The target is a DUF1062 domain-containing protein from the Terrabacteria group; the chain used may be one domain of it: MAFANPKNSIRRCKLSYTNRDENSNTPNESFKVIRKCSVCGKKSIFVNSNKFRVNANGNRIDIWLIYQCRKCKHTYNLTIYERLKKDTLSLELYTSFMENDETLAREYGTDKSIFVKNKAVIDMSSKGGR

The binder is a nanobody, numbered straight along its chain, and it started as: QVQLVESGGGLVQPGGSLRLSCAASGFTLRYRHNYWVRQAPGKGPEWLSHMGLNPSDIKYTDSVKGRFTISRDNAKNTLYLQMNSLKPDDTAVYYCVARRVLRPSLEYWGQGTQVTVSS

Backbone model:
Amino acid sequence: MAFANPKNSIRRCKLSYTNRDENSNTPNESFKVIRKCSVCGKKSIFVNSNKFRVNANGNRIDIWLIYQCRKCKHTYNLTIYERLKKDTLSLELYTSFMENDETLAREYGTDKSIFVKNKAVIDMSSKGGR
Amino acid sequence: QVQLVESGGGLVQPGGSLRLSCAASGFTLRYRHNYWVRQAPGKGPEWLSHMGLNPSDIKYTDSVKGRFTISRDNAKNTLYLQMNSLKPDDTAVYYCVARRVLRPSLEYWGQGTQVTVSS
């Protein structure tokens, strides 16, 4: 019962040249997150620390992007990968996570999908600029 | 600006070859899954090839396996599709797609490049 023939089987695609990807119109700055900070005891703004947490256990890797309360630096970790097979990443990309590559961390912080995955509330006050 | 620009399409005879290029700007291709997709007139999109986060993780749909080769030059931030043994059925607009691992994913699409295979 192994899947011997996995297919790229996206049968329904409504994609057009119109902007269905919100990243093309967003600022180059990482999104901020609104959540209750357990240390401050109140709703606070969390910002992208540009750091990852990487946990390797056997052949599986967990990776988080670390967000921090702007006031007290308490952390809120956004899951990027859970139980990812180690060889899914090139050595170069794995090293980039381990070394907190700033471009990589910032690119994740501008990607709304990571916030949806984590059920994080984006601070919309910076949307659309001034 | 985030942009993908395909090039290298054109008119080619059956049995011929073409190499498509997809130059990315404003983001890094190796941080995302990369795909080639084609759409013939009046048909739905067909996802042809996939390069994962590990560039050795490469998949092809059956209709192009053995004839098409996906590759990437990270220094140029450019994705390629080498197309050999082209057939009239390969006539389509070809797009590159860059996609994050997460769902719902943000997808960047190029404008497409026309490939026409006819005698």
């Amino acid at each position: 019962m192994a899947f011997a023939n996995p297919k790229n089987s996206i049968r329904r695609c409504k994609l057009s040249y119109t902007n269905r990807d919100e990243n093309s119109n967003t600022p180059n700055e990482s999104f901020k997150v609104i959540r209750k900070c357990s240390v401050c005891g109140k709703k606070s703004i969390f910002v992208n620390s540009n750091k990852f947490r990487v946990n390797a256990n056997g052949n599986r890797i967990d990776i988080w992007l670390i967000y921090q309360c702007r006031k007290c630096k308490h952390t809120y970790n956004l899951t990027i990968y859970e139980r990812l097979k180690k060889d899914t990443l090139s050595l170069e990309l794995y090293t980039s996570f381990m070394e907190n590559d700033e471009t990589l961390a910032r690119e994740y912080g501008t990607d709304k999908s990571i916030f949806v995955k984590n059920k994080a509330v984006i601070d919309m006050s910076s949307k659309g600029g001034r | 600006q985030v942009q993908l620009v395909e090039s290298g399409g054109g008119l080619v005879q059956p049995g011929g070859s073409l190499r498509l290029s997809c130059a990315a700007s404003g983001f890094t291709l190796r941080y995302r899954h990369n795909y080639w997709v084609r759409q013939a007139p009046g048909k739905g999109p067909e996802w042809l090839s996939h390069m994962g986060l590990n560039p050795s993780d490469i998949k092809y749909t059956d209709s192009v396996k053995g004839r098409f080769t996906i590759s990437r030059d990270n220094a140029k931030n450019t994705l390629y599709l080498q197309m050999n043994s082209l057939k009239p059925d390969d006539t389509a607009v070809y797009y590159c797609v860059a996609r994050r691992v997460l769902r719902p994913s943000l997808e960047y699409w190029g404008q497409g490049t026309q490939v026409t295979v006819s005698s």

Everything that follows, structures and changes in binding alike, was computed by a model; none of it was measured in a laboratory.

Trial 1 tested the mutation R to F at position 100, in CDR3, the third binding loop. The new version was predicted to bind far more tightly, and it became the working design. R100 had made a salt bridge with the target's D111 and a side-chain hydrogen bond to the backbone of the target's E107. F100 gave up both. It lay against E107, Y108 and D111 of the target, and its own backbone hydrogen-bonded to the target's Y81. The pose shifted, and V101 and L102 of the binder lost some contacts. A likely reason for the gain is that a flat, greasy ring suits the surface beside Y108 better than a charged chain does.

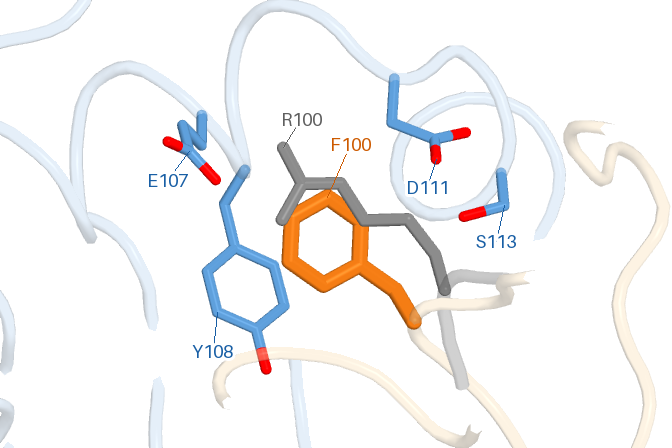
Close-up of R100F, with the old side chain in gray, the new one in orange and the target's E107, Y108, D111 and S113 in blue. The close-ups each come from a single predicted structure, whose polar contacts are dashed; only those that persist from model to model count as bonds in the text.

Trial 2 combined two mutations, Y to F at position 31 in CDR1 and R to M at position 99 in CDR3. The pair was superior by the score, a plain step rather than a large one, and both changes were carried forward. Y31 had packed against the target's L93, T103, L104 and E107 and hydrogen-bonded to its D101. F31 kept all of that packing and lost only the hydrogen bond. Position 99 had no steady contact with the target before or after. Perhaps the hydroxyl at position 31 was dispensable, but the two changes were never tested apart, so the credit can't be divided.

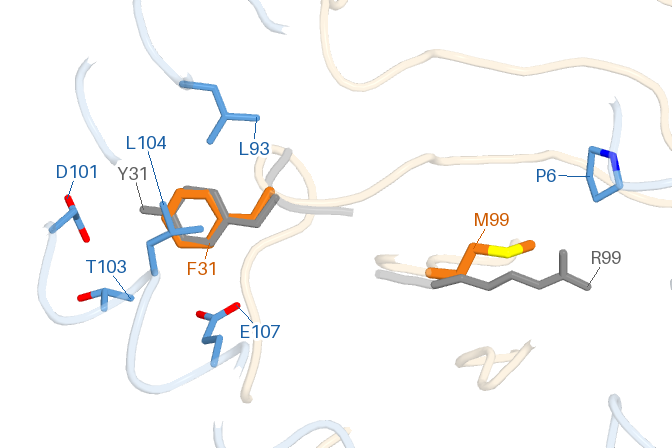
Close-up of Y31F and R99M, with the target's P6, L93, D101, T103, L104 and E107.

Trial 3 tested the mutation R to L at position 30, in CDR1. It was predicted to impair binding, so the working design stayed as it was. R30 had rested on the target's E92 and formed a salt bridge with it. L30 only grazed E92 and its neighbor L93, and the pose moved. The simplest inference is about charge: leucine has none, so it can't pair with an acidic residue as arginine does.

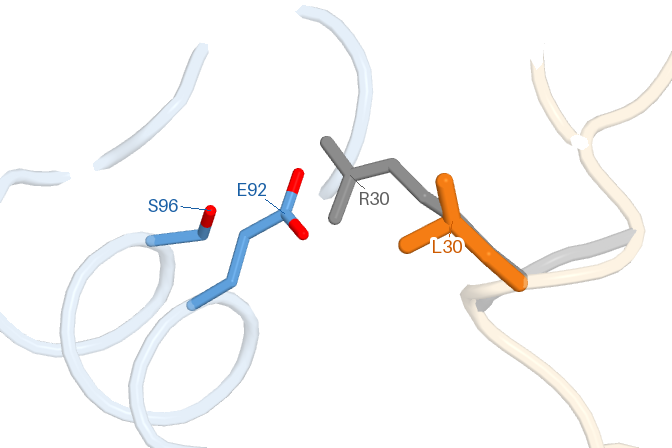
Close-up of R30L, with the target's E92 and S96.

Trial 4 tested the mutation T to E at position 28, also in CDR1. The predicted effect was strongly negative, and the change was dropped. T28 had held the target's E107 with two hydrogen bonds, one from its backbone and one from its side chain. E28 had neither, and kept only slight contact with T103 and E107. Glutamate is probably a poor neighbor for E107, since both normally carry a negative charge.

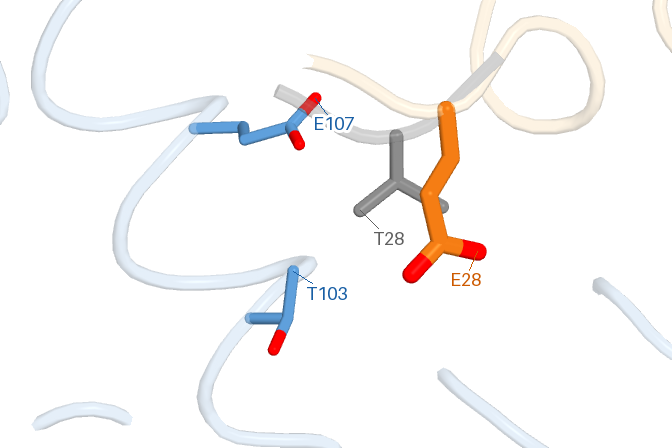
Close-up of T28E, with the target's T103 and E107.

Trial 5 tested the mutation F to R at position 100, which put the original residue back into the improved background. The variant was predicted to bind much more weakly, and F100 was kept. R100 regained its salt bridge with the target's D111 and still lay against Y108, but the packing on E107 and the backbone hydrogen bond to Y81 were gone. There were even gains elsewhere: the binder's R30 hydrogen-bonded to the target's S96, and P104 packed against S113. None of this made up the difference, which suggests that the salt bridge was worth less here than the aromatic ring.

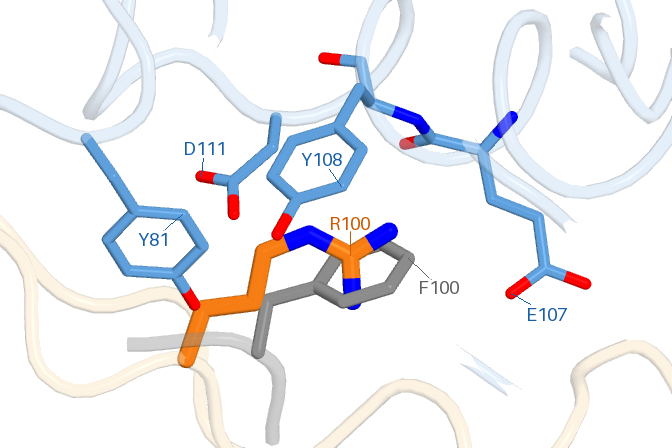
Close-up of F100R, with the target's Y81, E107, Y108 and D111.

Trial 6 combined two mutations, F to Y at position 31 and F to H at position 100. Together they were inferior by the score, and by a wide margin, so neither was kept. The model no longer settled on a reliable arrangement of the two chains, which means there are no new contacts to compare. What was at stake is clear: F31 packed on L93, T103, L104 and E107 of the target, and F100 on E107, Y108 and D111. Histidine is smaller and more polar than phenylalanine, which may have hurt, but this trial can't say which change did the damage.

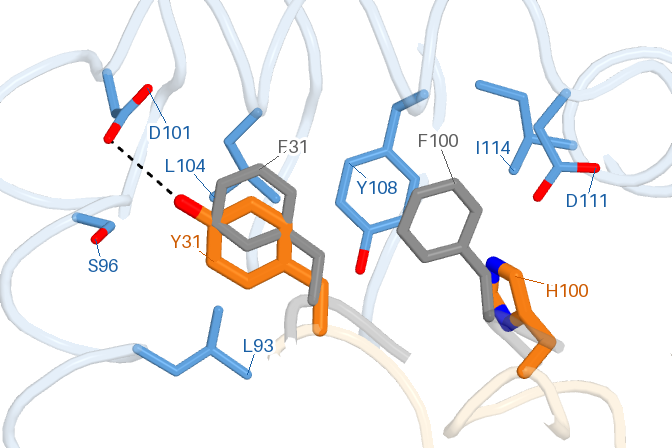
Close-up of F31Y and F100H, with the target's L93, S96, D101, L104, Y108, D111 and I114.

Trial 7 tested the mutation T to R at position 28. Binding was predicted to be far weaker, and T28 stayed. R28 did find a partner, a salt bridge with the target's D101. In exchange, both of threonine's hydrogen bonds to E107 disappeared. Nearby, F31 lost its packing on T103, and the binder's R32 lost its salt bridge with E107. One new charge pair apparently didn't repay the loss of several established contacts.

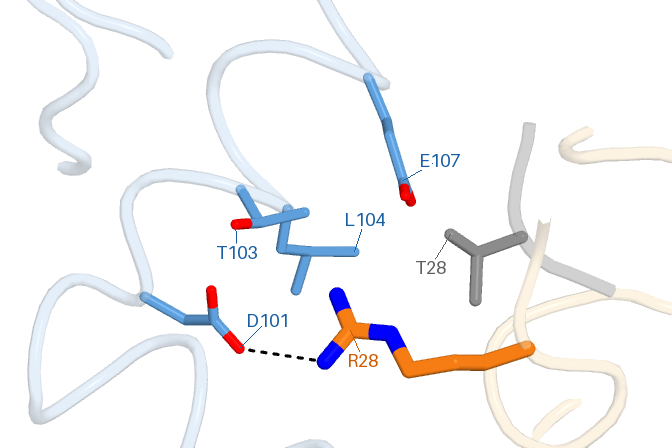
Close-up of T28R, with the target's D101, T103, L104 and E107.

Trial 8 tested the mutation H to Y at position 33, at the end of CDR1. The variant was predicted to bind more weakly, and it was set aside. H33 had no steady contact with the target, and Y33 managed only a faint touch on T88. The pose shifted as well. The contacts don't explain the loss.

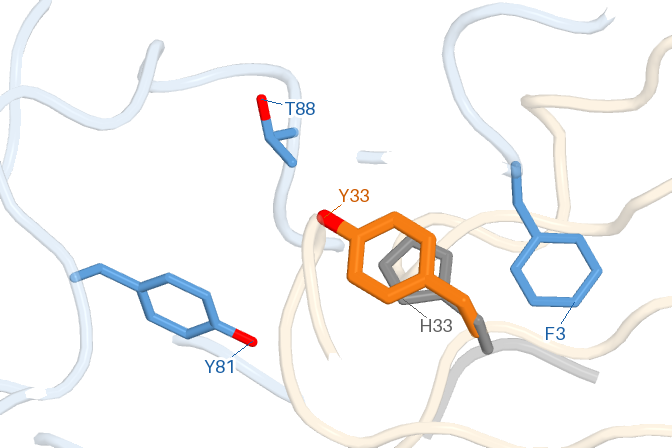
Close-up of H33Y, with the target's F3, Y81 and T88.

Trial 9 tested the mutation L to F at position 106, in CDR3. It was predicted to improve binding, by a plain amount, and F106 joined the working design. Its direct contacts were the same as leucine's, with K112 and S113 of the target. The difference appeared at a neighbor: after the pose shifted, the binder's L102 packed on the target's I80, Y81 and S113. The larger ring may therefore have helped indirectly, by favoring a better position for the rest of the loop.

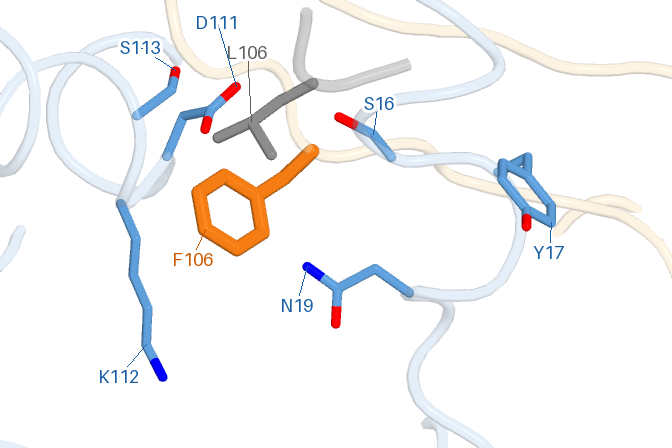
Close-up of L106F, with the target's S16, Y17, N19, D111, K112 and S113.

Trial 10 tested the mutation H to M at position 50, in CDR2. The result was inferior by the score, and H50 remained. Both side chains packed against the target's F3, so the direct contact survived. The losses were in CDR3, where F100 no longer packed on E107, and L102 came away from I80 and S113. Those losses fit the weaker prediction, though why a change at position 50 should cause them isn't clear from the contacts.

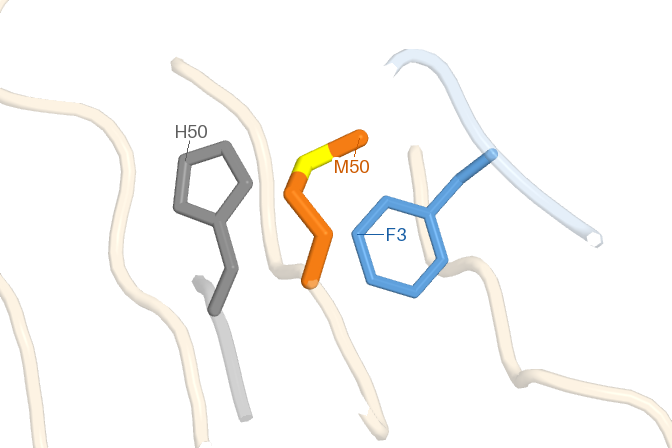
Close-up of H50M, with the target's F3.

Trial 11 tested the mutation F to Q at position 31. The predicted effect was negative and large, and F31 stayed in place. F31 had been packed among the target's L93, T103, L104 and E107. With Q31, the model gave no dependable complex, so its contacts can't be read. Glutamine is polar and has no ring, so it probably couldn't replace phenylalanine's greasy packing.

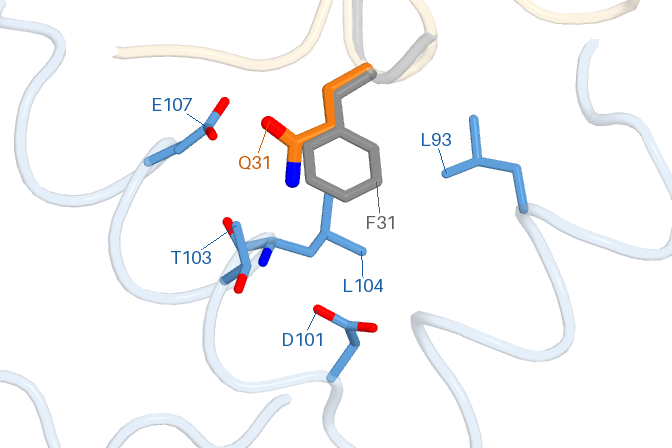
Close-up of F31Q, the variant laid onto the earlier design's pose, with the target's L93, D101, T103, L104 and E107.

Trial 12 tested the mutation N to Y at position 54, in CDR2. It was predicted to impair binding severely, and N54 was retained. N54 had used its side chain to hydrogen-bond to the backbone of the target's D87, while its own backbone paired with that of T88. It also packed on L89 and S90. For Y54 the model again offered no trustworthy placement. Tyrosine is much bulkier and lacks asparagine's amide group, so it was probably a poor substitute in this spot.

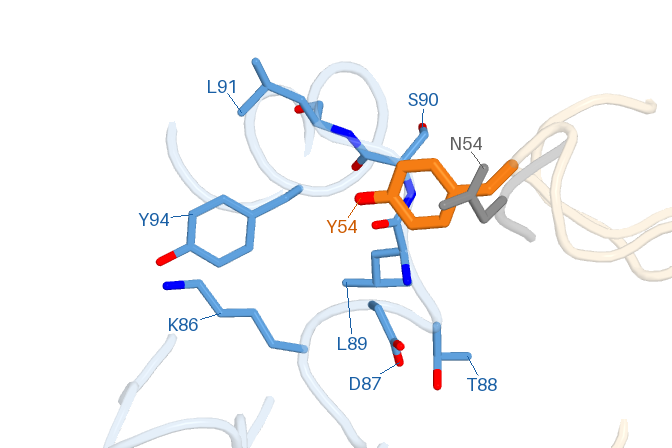
Close-up of N54Y, the variant laid onto the earlier design's pose, with the target's K86, D87, T88, L89, S90, L91 and Y94.

Trial 13 tested the mutation G to N at position 26, at the start of CDR1. The variant was predicted to bind more tightly, a plain gain, and N26 was carried forward. Neither glycine nor asparagine had a steady contact with the target, and no other contact was seen to change. The interface offers no explanation.

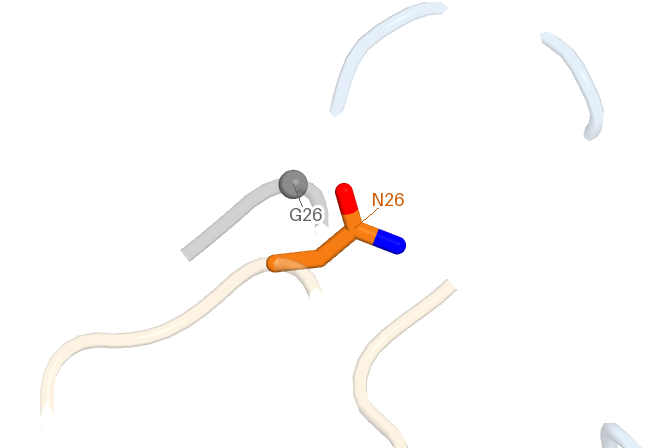
Close-up of G26N, where no target residue is close enough to be drawn.

Trial 14 tested the mutation F to R at position 100 once more, now with F106 and N26 present. It was again far inferior by the score, and F100 was kept. On paper R100 looked well connected: a salt bridge with the target's D111, hydrogen bonds to Y108 and to the backbone of E107, and packing on Y108 and D111. Yet L102 lost its contacts with I80 and I114. As before, polar links seem to have been a poor trade for greasy packing.

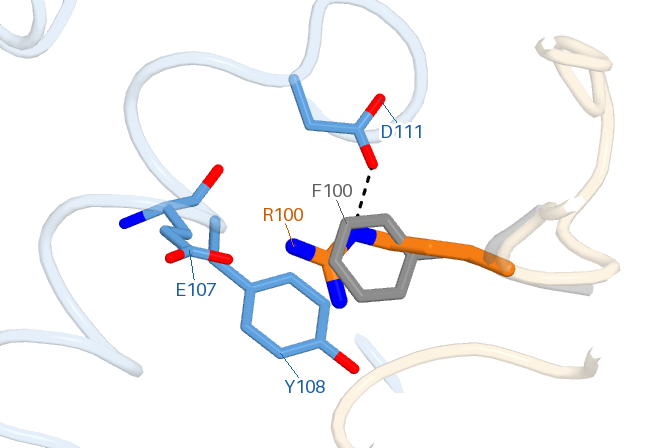
Close-up of F100R in the later background, with the target's E107, Y108 and D111.

Trial 15 tested the mutation T to Y at position 28. Binding was predicted to be much weaker, and T28 stayed. Y28 kept the backbone hydrogen bond to the target's E107 and packed on T103, but the side-chain hydrogen bond to E107 was lost. Elsewhere, L53 lost its packing on T88, and the binder's own E107 lost its salt bridge with the target's R12. Tyrosine's bulk may simply have fitted badly where a small side chain had sat.

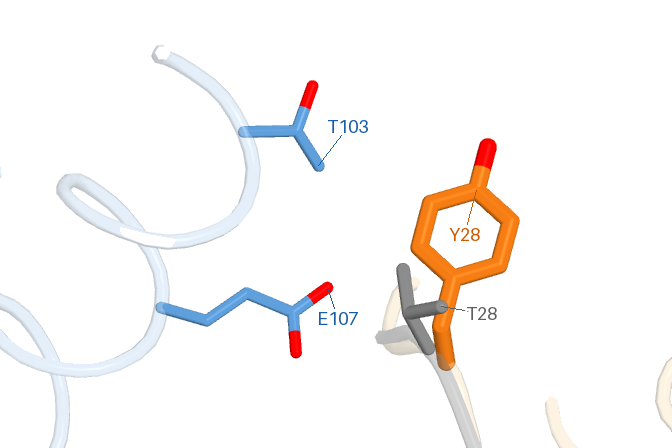
Close-up of T28Y, with the target's T103 and E107.

The best design overall was therefore the one from trial 13, carrying R100F, Y31F, R99M, L106F and G26N, and it was predicted to bind far more tightly than the start: QVQLVESGGGLVQPGGSLRLSCAASNFTLRFRHNYWVRQAPGKGPEWLSHMGLNPSDIKYTDSVKGRFTISRDNAKNTLYLQMNSLKPDDTAVYYCVAMFVLRPSFEYWGQGTQVTVSS

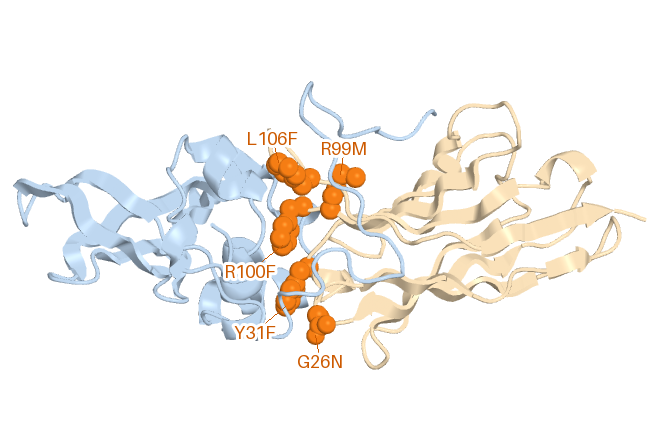
The whole final complex, with the target in pale blue, the binder in pale orange and the side chains that differ from the start as orange spheres.

What, then, do the predictions favor against this target? At position 100 they favor an aromatic, greasy side chain against E107, Y108 and D111. Arginine lost badly there twice, even with its salt bridge to D111 in place. Position 31 also appears to want phenylalanine, packed among L93, T103, L104 and E107. Glutamine failed there, while the comparison with tyrosine always came mixed with a second change.

Position 28 favors a small side chain that can hydrogen-bond to E107; acidic, basic and large aromatic replacements all did much worse. Position 30 favors a positive charge facing E92, and position 54 favors asparagine, bonded to the backbone of D87. At position 106 phenylalanine beat leucine, perhaps by helping L102 settle against I80, Y81 and S113. Histidine was preferred at positions 33 and 50, and asparagine at position 26, for reasons the contacts don't settle.

The thing to avoid is trading established packing or hydrogen bonds for a single new charge pair. A salt bridge helped at position 30, where it was already part of the fit, but adding one at position 28 or 100 didn't pay for what was lost.